Reading an antibody interface on N-acetylglutamate synthase

The surface this antibody Fv covers on N-acetylglutamate synthase is mostly beta strand, edged by loops, with charged and aromatic side chains side by side. All structures and binding effects here come from computation rather than experiment.

Target: MNYNNKKFKPVQNSENGETTEETIFEYKQIDNILTSEYKGGQIIKGHLIGLVDENGNIEMRYHQVNEKGQLMTGICYSKPEILENEKIRLHERWEWTSGDMSSGNSILEEL

Starting Fv: VH: QVQLQQSGPRLVRPSQTLSLTCAISGDSVTNKEYAWSWIRQSPSRGLEWLGRTYYYGDWWNDYAVSVKSRITVNPDTSRNQFTLQLNSVTPEDTALYYCAREPATSPKNKEYKVYWGQGTLVTVSS VL: QSALTQPASVSGSPGQSITISCTGTSSDVRLIKRLSWYQQHPDKAPKVLLYEASKRASGVSSRFSGSKSGNTASLTISGLQAEDQADYHCSSLLTIRITVFGGGTKLTVL

Computed backbone of the complex, before any changes:
């Protein structure tokens, strides 16, 4: 699975998350290394780096500045589902490594 | 009221697969607020979490590093249950096995409770 | 060795307060923030007492309280009673994917 130049938007996130459908992730991928810069929702600026395995699963680290000026960090695990239209849906489990260190789930869909 | 009822063999021979079932009443295995775990207990290792299955949009499986190469936890939505399969067992896998329902994330404003099955003592012996 | 360390045993007399510790073997404070306490009587499944270090689970007596300091969580039982004699386990998440238990503490009520 290669995510290079694919764009995703959140369609669902837990209430303790900071993304909304306005947060667009454009993924860049070289070999198994994935990156993205993003903004929108509660996020002024964010960045992630991840590793993609042979099944398209992604383990990511992210950091972002939210609209309260706080530096938030976390870990995300993402896995793909190939939809009937051949677009990708990403199922995500994430945890904050800063703040209250809570966890949540999200679902992203390819644009 | 949530109840977890365990079933499965109590004696398994070395090198075989240990299979246990946990039937759920009073809740659904697809309830995204909860995760469904297997835990075992032995005198030498105490309580040892083995793995869980969890549904949010799709199924997630988490496995303890010590058993990751041998374990599978499977949901069965049609029977409202989940199973443990532990391959290639040795006498060191002899333990009291529990299934449990635990919150998948911290509860926002509702009661926090973990439900356990009754336990199944499994002996691995020739 | 578990990522969570507990004393093997503690004892107390009826009416006393006792404390059981659970210490993380790493400096990861998330281990303590996400820590749960379980009580287990002989031949019974564990029962959750506390979650997130200090929050009481449903139906748990206020005699059970929790605290944390640095890399250690503490379970305190006030007004000790004979039925409090049990094993006590701490548990936490190494990551959101991996659960660990401490070795357990046997509480004897004298």
């Amino acid at each position: 699975m290669n995510y290079n130049n694919k764009k995703f938007k959140p369609v669902q996130n837990s209430e303790n998350g900071e993304t909304t459908e306005e947060t667009i992730f454009e993924y860049k991928q070289i070999d198994n290394i994935l990156t993205s810069e993003y903004k929108g929702g509660q996020i002024i600026k964010g960045h992630l780096i991840g590793l993609v395995d042979e099944n398209g699963n992604i383990e990511m680290r992210y950091h972002q500045v939210n609209e309260k000026g706080q530096l938030m960090t976390g870990i995300c695990y993402s896995k793909p589902e190939i939809l009937e239209n051949e677009k990708i849906r990403l199922h995500e489990r994430w945890e904050w490594t800063s703040g209250d260190m809570s966890s949540g789930n999200s679902i992203l869909e390819e644009l | 009221q949530v109840q977890l009822q365990q079933s499965g063999p109590r004696l398994v021979r070395p090198s075989q697969t240990l299979s246990l079932t946990c039937a759920i009443s009073g809740d659904s295995v697809t309830n995204k607020e909860y995760a469904w775990s297997w835990i075992r207990q032995s005198p030498s290792r105490g309580l040892e979490w083995l793995g869980r299955t969890y549904y949010y949009g799709d199924w997630w499986n988490d496995y303890a590093v010590s058993v990751k190469s041998r374990i599978t936890v499977n949901p069965d939505t049609s029977r409202n249950q989940f199973t443990l399969q532990l391959n290639s067992v040795t006498p060191e896998d002899t333990a009291l096995y529990y299934c449990a329902r635990e919150p998948a994330t911290s509860p926002k404003n509702k009661e926090y409770k973990v439900y356990w099955g009754q336990g199944t003592l499994v002996t691995v012996s020739s | 060795q578990s990522a969570l360390t507990q004393p093997a045993s503690v004892s107390g007399s009826p009416g006393q307060s006792i404390t059981i510790s659970c210490t993380g073997t790493s400096s990861d404070v998330r281990l303590i923030k996400r820590l749960s306490w379980y009580q287990q009587h002989p031949d019974k499944a564990p029962k959750v007492l506390l979650y997130e270090a200090s929050k009481r689970a449903s139906g748990v007596s206020s005699r059970f309280s929790g605290s944390k300091s640095g890399n250690t969580a503490s379970l305190t039982i006030s007004g000790l009673q004979a039925e409090d004699q049990a094993d006590y386990h701490c548990s936490s998440l190494l990551t959101i994917r991996i659960t660990v238990f401490g070795g357990g503490t046997k509480l004897t009520v004298l």

Binder residues are marked HC (heavy chain) or LC (light chain), and unmarked residues belong to the target. Numbering is sequential along each chain. The starting Fv is the current lead until a candidate beats it.

Candidate 1 makes HC Y56F, HC G57D and HC W60Y in CDR-H2. The original tyrosine touches Q12, N105 and I107, the glycine grazes H91 and I107, and the tryptophan spans Y77, K79 and H91 through R93. The predicted effect is strongly negative. No reliable pose emerges, so contacts cannot explain the loss.

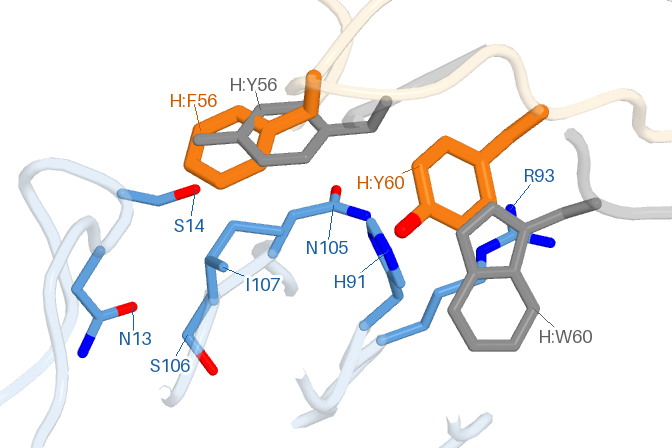
HC Y56F and HC W60Y near H91, R93 and N105, with old side chains gray, new ones orange and target residues blue. The close-ups each come from a single predicted structure, whose polar contacts are dashed; the text follows the consensus of the predictions, so the two can differ.

Candidate 2 combines HC W60Y with LC I96F and LC R97W in CDR-L3. The isoleucine lies against Y77 and R93 through E95, while the arginine touches Y77 close to R93. This set is predicted to bind much worse. Its placement is uncertain, though two added aromatics may crowd the strands.

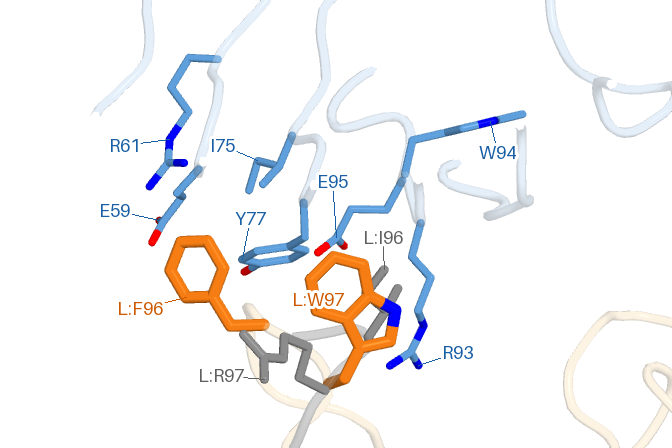
LC I96F and LC R97W, overlaid on the earlier design's pose, near Y77, R93 and E95.

Candidate 3 carries HC W60N, LC T95F and LC I96N, replacing the same strand-covering tryptophan and isoleucine plus a threonine that skims Y77 and E95. A large predicted loss follows. There is no dependable pose, but small polar asparagines plausibly sacrifice packing.

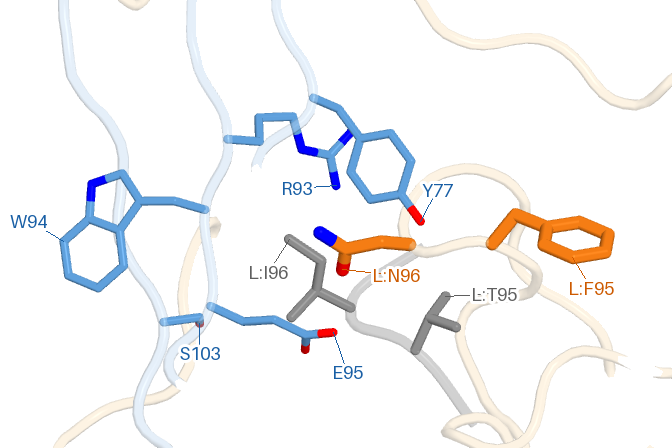
LC I96N and LC T95F beside Y77, R93, W94 and E95.

Candidate 4 is HC Y54L alone, at a CDR-H2 tyrosine that rests on R93 and hydrogen bonds to N105. It is predicted to improve binding greatly and becomes the current lead. Leucine keeps only the R93 contact. Nearby, HC Y56 gains H91 and HC W60 gains S78, although a salt bridge and a backbone hydrogen bond to K79 disappear. The smaller side chain may let the loop settle more comfortably.

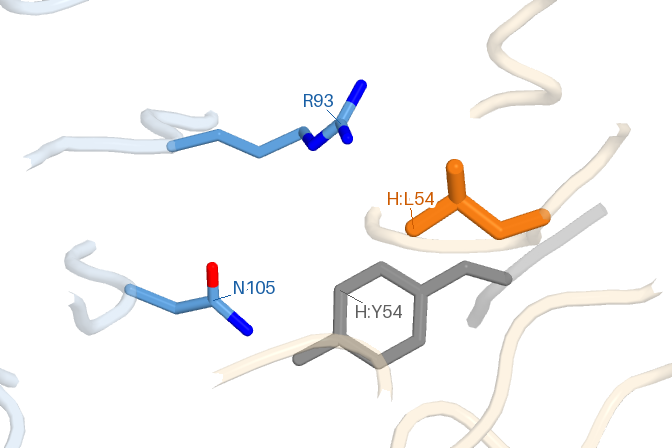
HC Y54L with R93 and N105.

Candidate 5 introduces HC Y56S, HC G57R and HC W60P. The tyrosine now covers H91 and N105 through I107, the glycine brushes H91, and the tryptophan covers Y77 through K79 and R93. Together the mutations are predicted to destabilize the complex severely. No trustworthy pose results; losing both aromatics and constraining the backbone with proline could each contribute.

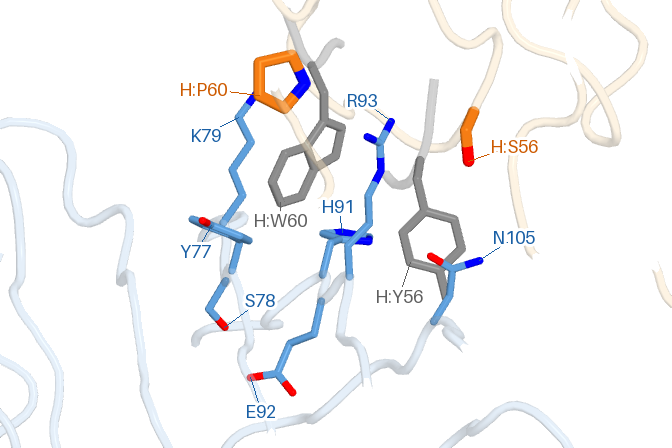
HC W60P and HC Y56S near Y77, K79, H91 and R93.

Candidate 6 changes those same aromatics through HC Y56T and HC W60Q, and adds LC R30V. That CDR-L1 arginine forms a salt bridge with E95 and leans on T97 and M101. Predicted binding is far worse. The pose is unresolved, perhaps because both chains surrender contacts at once.

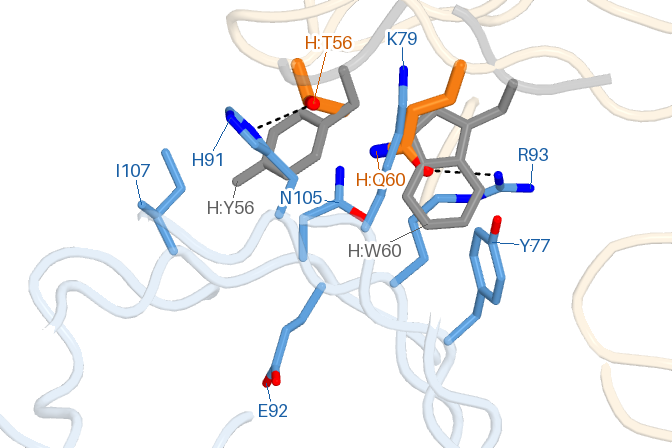
HC W60Q and HC Y56T near Y77, H91, R93 and N105.

Candidate 7 makes HC G57I, HC T105R and LC T95S. The CDR-H3 threonine sits against G104, whereas the glycine only grazes H91 and the LC threonine only grazes Y77 and E95. The predicted loss is large. Isoleucine adds packing on H91 and I107, arginine merely skims S103 through N105, and serine changes little. Extra bulk may fit poorly here, but the contacts do not single out a cause.

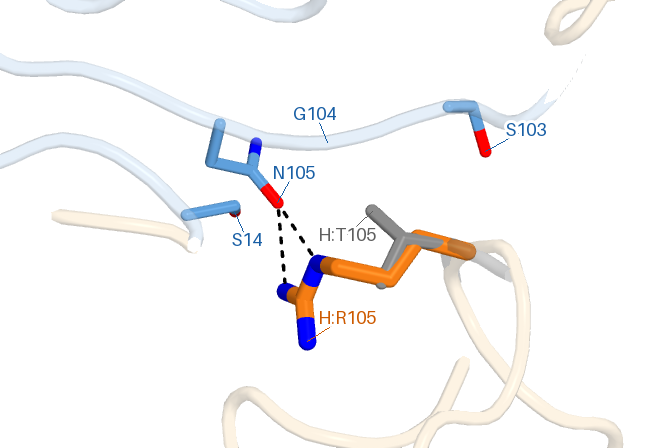
HC T105R with S14, S103, G104 and N105.

Candidate 8 brings HC Y56T, HC D58I, HC P107K and LC T95N. The tyrosine covers H91 and N105 through I107, the aspartate hardly reaches K79, the proline has no lasting contact, and the threonine skims Y77 and E95. The predicted effect is positive, making this the current lead. HC T56 hydrogen bonds to H91, HC I58 packs against K79, E81 and H91, and HC K107 touches N16 and S102 while pairing with D100. LC N95 stays peripheral. The new packing and salt bridge plausibly outweigh the lost ring.

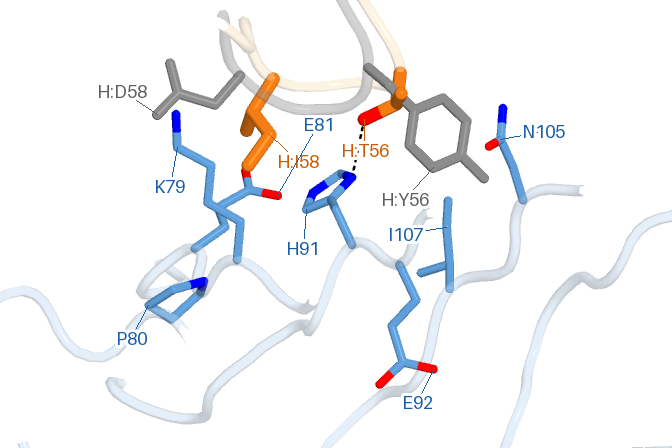
HC Y56T and HC D58I near K79, E81 and H91.

Candidate 9 is the reversion LC N95T, where asparagine lightly touches Y77 and E95. Predicted binding is essentially unchanged, and the current lead stays. Threonine makes the same faint contacts, suggesting little preference between the two.

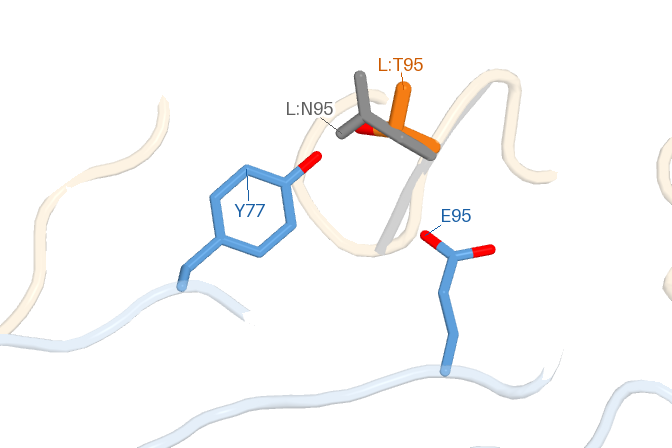
LC N95T beside Y77 and E95.

Candidate 10 combines HC L54Q, HC K107I, LC V29L and LC R30Q. The leucine rests on R93, the lysine pairs with D100, the valine touches M101, and the arginine pairs with E95. These mutations are predicted to impair binding sharply. HC Q54 scarcely reaches R93, HC I107 and LC L29 hold no steady contact, and LC Q30 hydrogen bonds to E95 and the W96 backbone. Neutral hydrogen bonds probably cannot replace the lost charge pairing and packing.

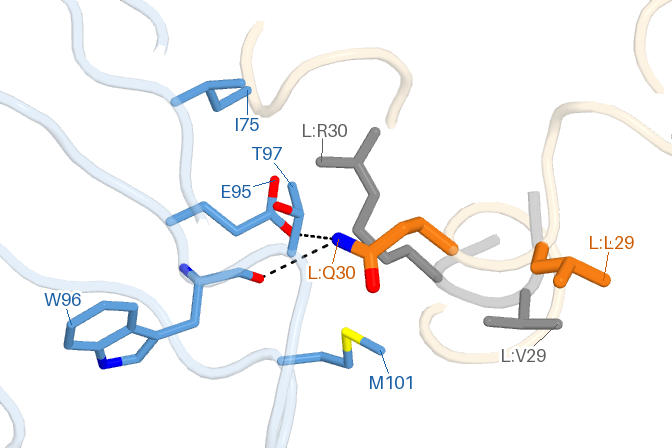
LC R30Q and LC V29L near E95, W96, T97 and M101.

Candidate 11 makes HC S106H, LC K33V and LC N95T. The serine touches S102 and hydrogen bonds to S103, the lysine meets M101 and the G99 backbone, and the asparagine brushes Y77 and E95. The result is a predicted gain, and all three mutations enter the current lead. Histidine pairs backbone to backbone with S103, valine retains M101, and threonine now hydrogen bonds to Y77. Strand-like pairing may help, though no mutation is isolated here and LC N95T alone was neutral.

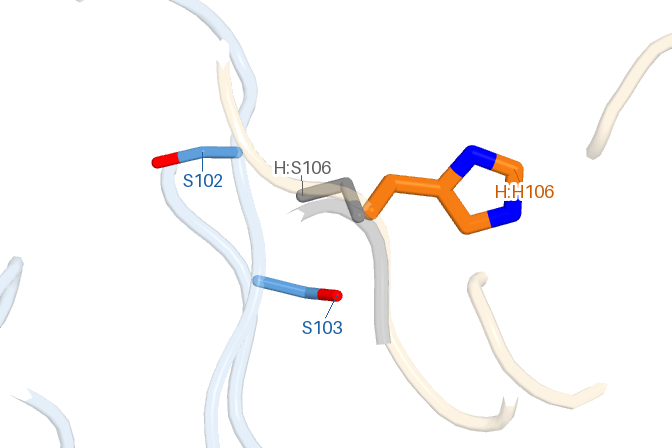
HC S106H with S102 and S103.

Candidate 12 carries HC I58V, HC W60L, HC K107R and LC I96L. The outgoing HC residues touch H91, the broad patch from Y77 across to R93, and N16, respectively; LC I96 lies on Y77 and R93 through E95. It is predicted to bind far worse. Valine keeps H91 and arginine gains a salt bridge to E15, but HC L60 reaches only K79 and R93, and LC L96 keeps its packing without the backbone hydrogen bond to E95. Losing the broad indole ring is a likely contributor.

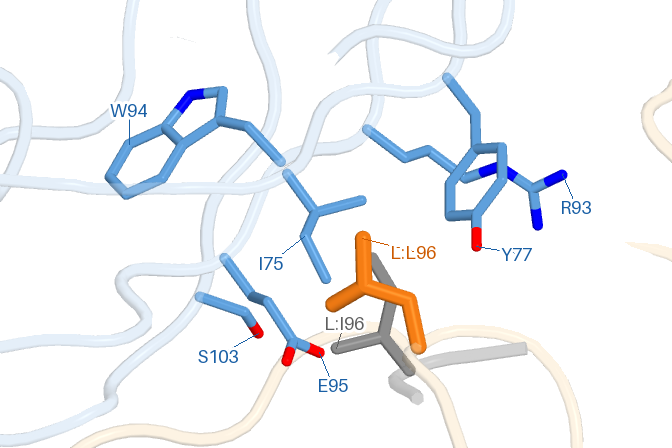
LC I96L near Y77, R93, W94 and E95.

Candidate 13 introduces HC L54I, HC G57K, LC R30N and LC R97Y. Beforehand, the leucine contacts R93, the glycine skims H91, and the arginines engage E95 and Y77, respectively. The predicted effect is heavily negative. Lysine reaches Q12 and I107 and tyrosine lies against Y77 and R93, but isoleucine nearly loses R93 and asparagine keeps only M101. Those losses, including the E95 salt bridge, may outweigh removing a positive charge beside R93.

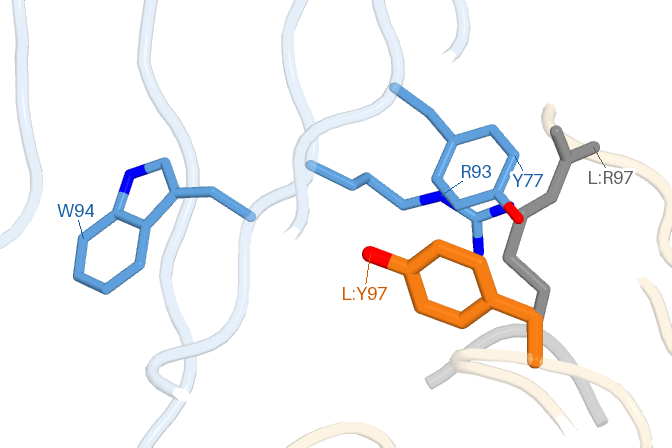
LC R97Y with Y77, R93 and W94.

Candidate 14 makes HC T56D, HC I58L, HC K108E and LC I96T, at residues touching R93, H91, D100 and the patch around Y77 and W94, respectively. The set is predicted to destabilize the complex substantially. Aspartate pairs with R93, but HC D62 loses its own bridge there. Leucine keeps H91, glutamate puts negative charge beside D100, and threonine retains only E95. Repulsion and reduced hydrophobic coverage are both plausible causes.

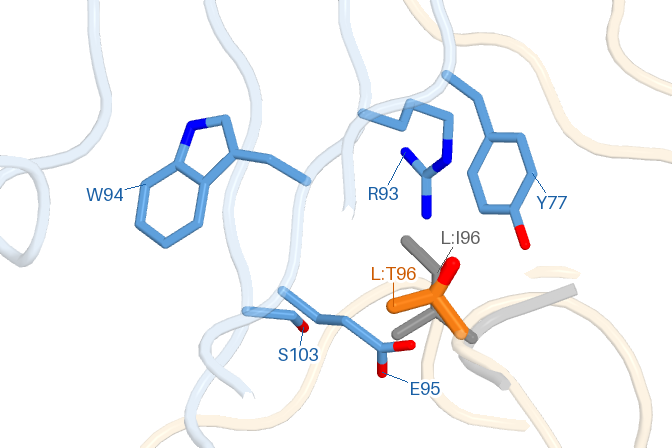
LC I96T near Y77, R93, W94 and E95.

Candidate 15 is LC A53V, at a CDR-L2 alanine with no persistent target contact. The predicted effect is neutral, so the mutation is not kept. Valine also stays off the target, which probably explains the indifference.

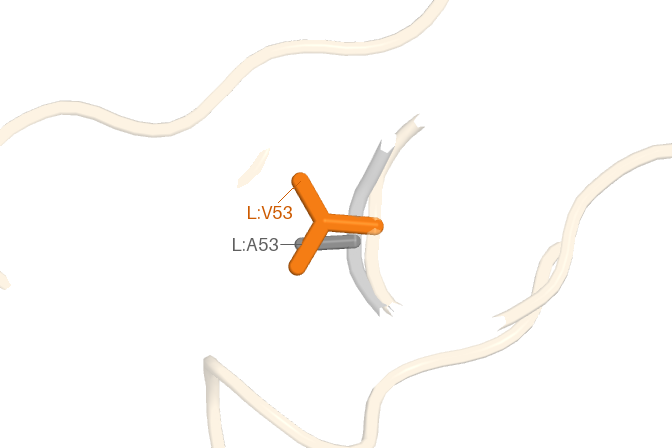
LC A53V, with no target residue close enough to draw.

The best design overall is candidate 11, predicted to bind far better than the start and modelled with a confident interface. Its net mutations are HC Y54L, HC Y56T, HC D58I, HC S106H, HC P107K and LC K33V.

Final Fv: VH: QVQLQQSGPRLVRPSQTLSLTCAISGDSVTNKEYAWSWIRQSPSRGLEWLGRTLYTGIWWNDYAVSVKSRITVNPDTSRNQFTLQLNSVTPEDTALYYCAREPATHKKNKEYKVYWGQGTLVTVSS VL: QSALTQPASVSGSPGQSITISCTGTSSDVRLIVRLSWYQQHPDKAPKVLLYEASKRASGVSSRFSGSKSGNTASLTISGLQAEDQADYHCSSLLTIRITVFGGGTKLTVL

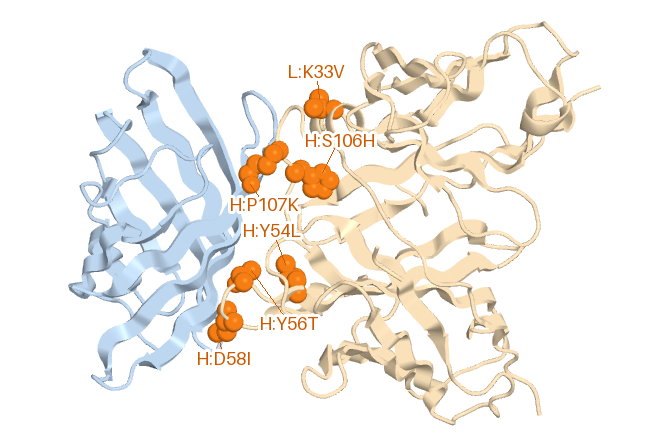
The final complex, with the target pale blue, the binder pale orange and side chains that differ from the start as orange spheres.

For this target, the predictions favor hydrophobic coverage of the strands around Y77, H91 and R93: a broad tryptophan at HC 60, isoleucine at LC 96 and HC 58, and leucine at HC 54, the only gain traced to a single mutation. Around that core they favor complementary charges, with HC D62 facing R93, LC R30 and LC R34 facing E95, and lysines at HC 107 and HC 108 near N16 and D100. Compact threonines fit at HC 56 and HC 105, HC H106 supplies backbone pairing with S103, and LC V33 covers M101.

The predictions argue against replacing HC W60 or LC I96, removing the charge of LC R30, giving HC G57 a side chain, or placing an acid beside D100. Each of those warnings comes from candidates with several mutations, so the individual costs remain inferences.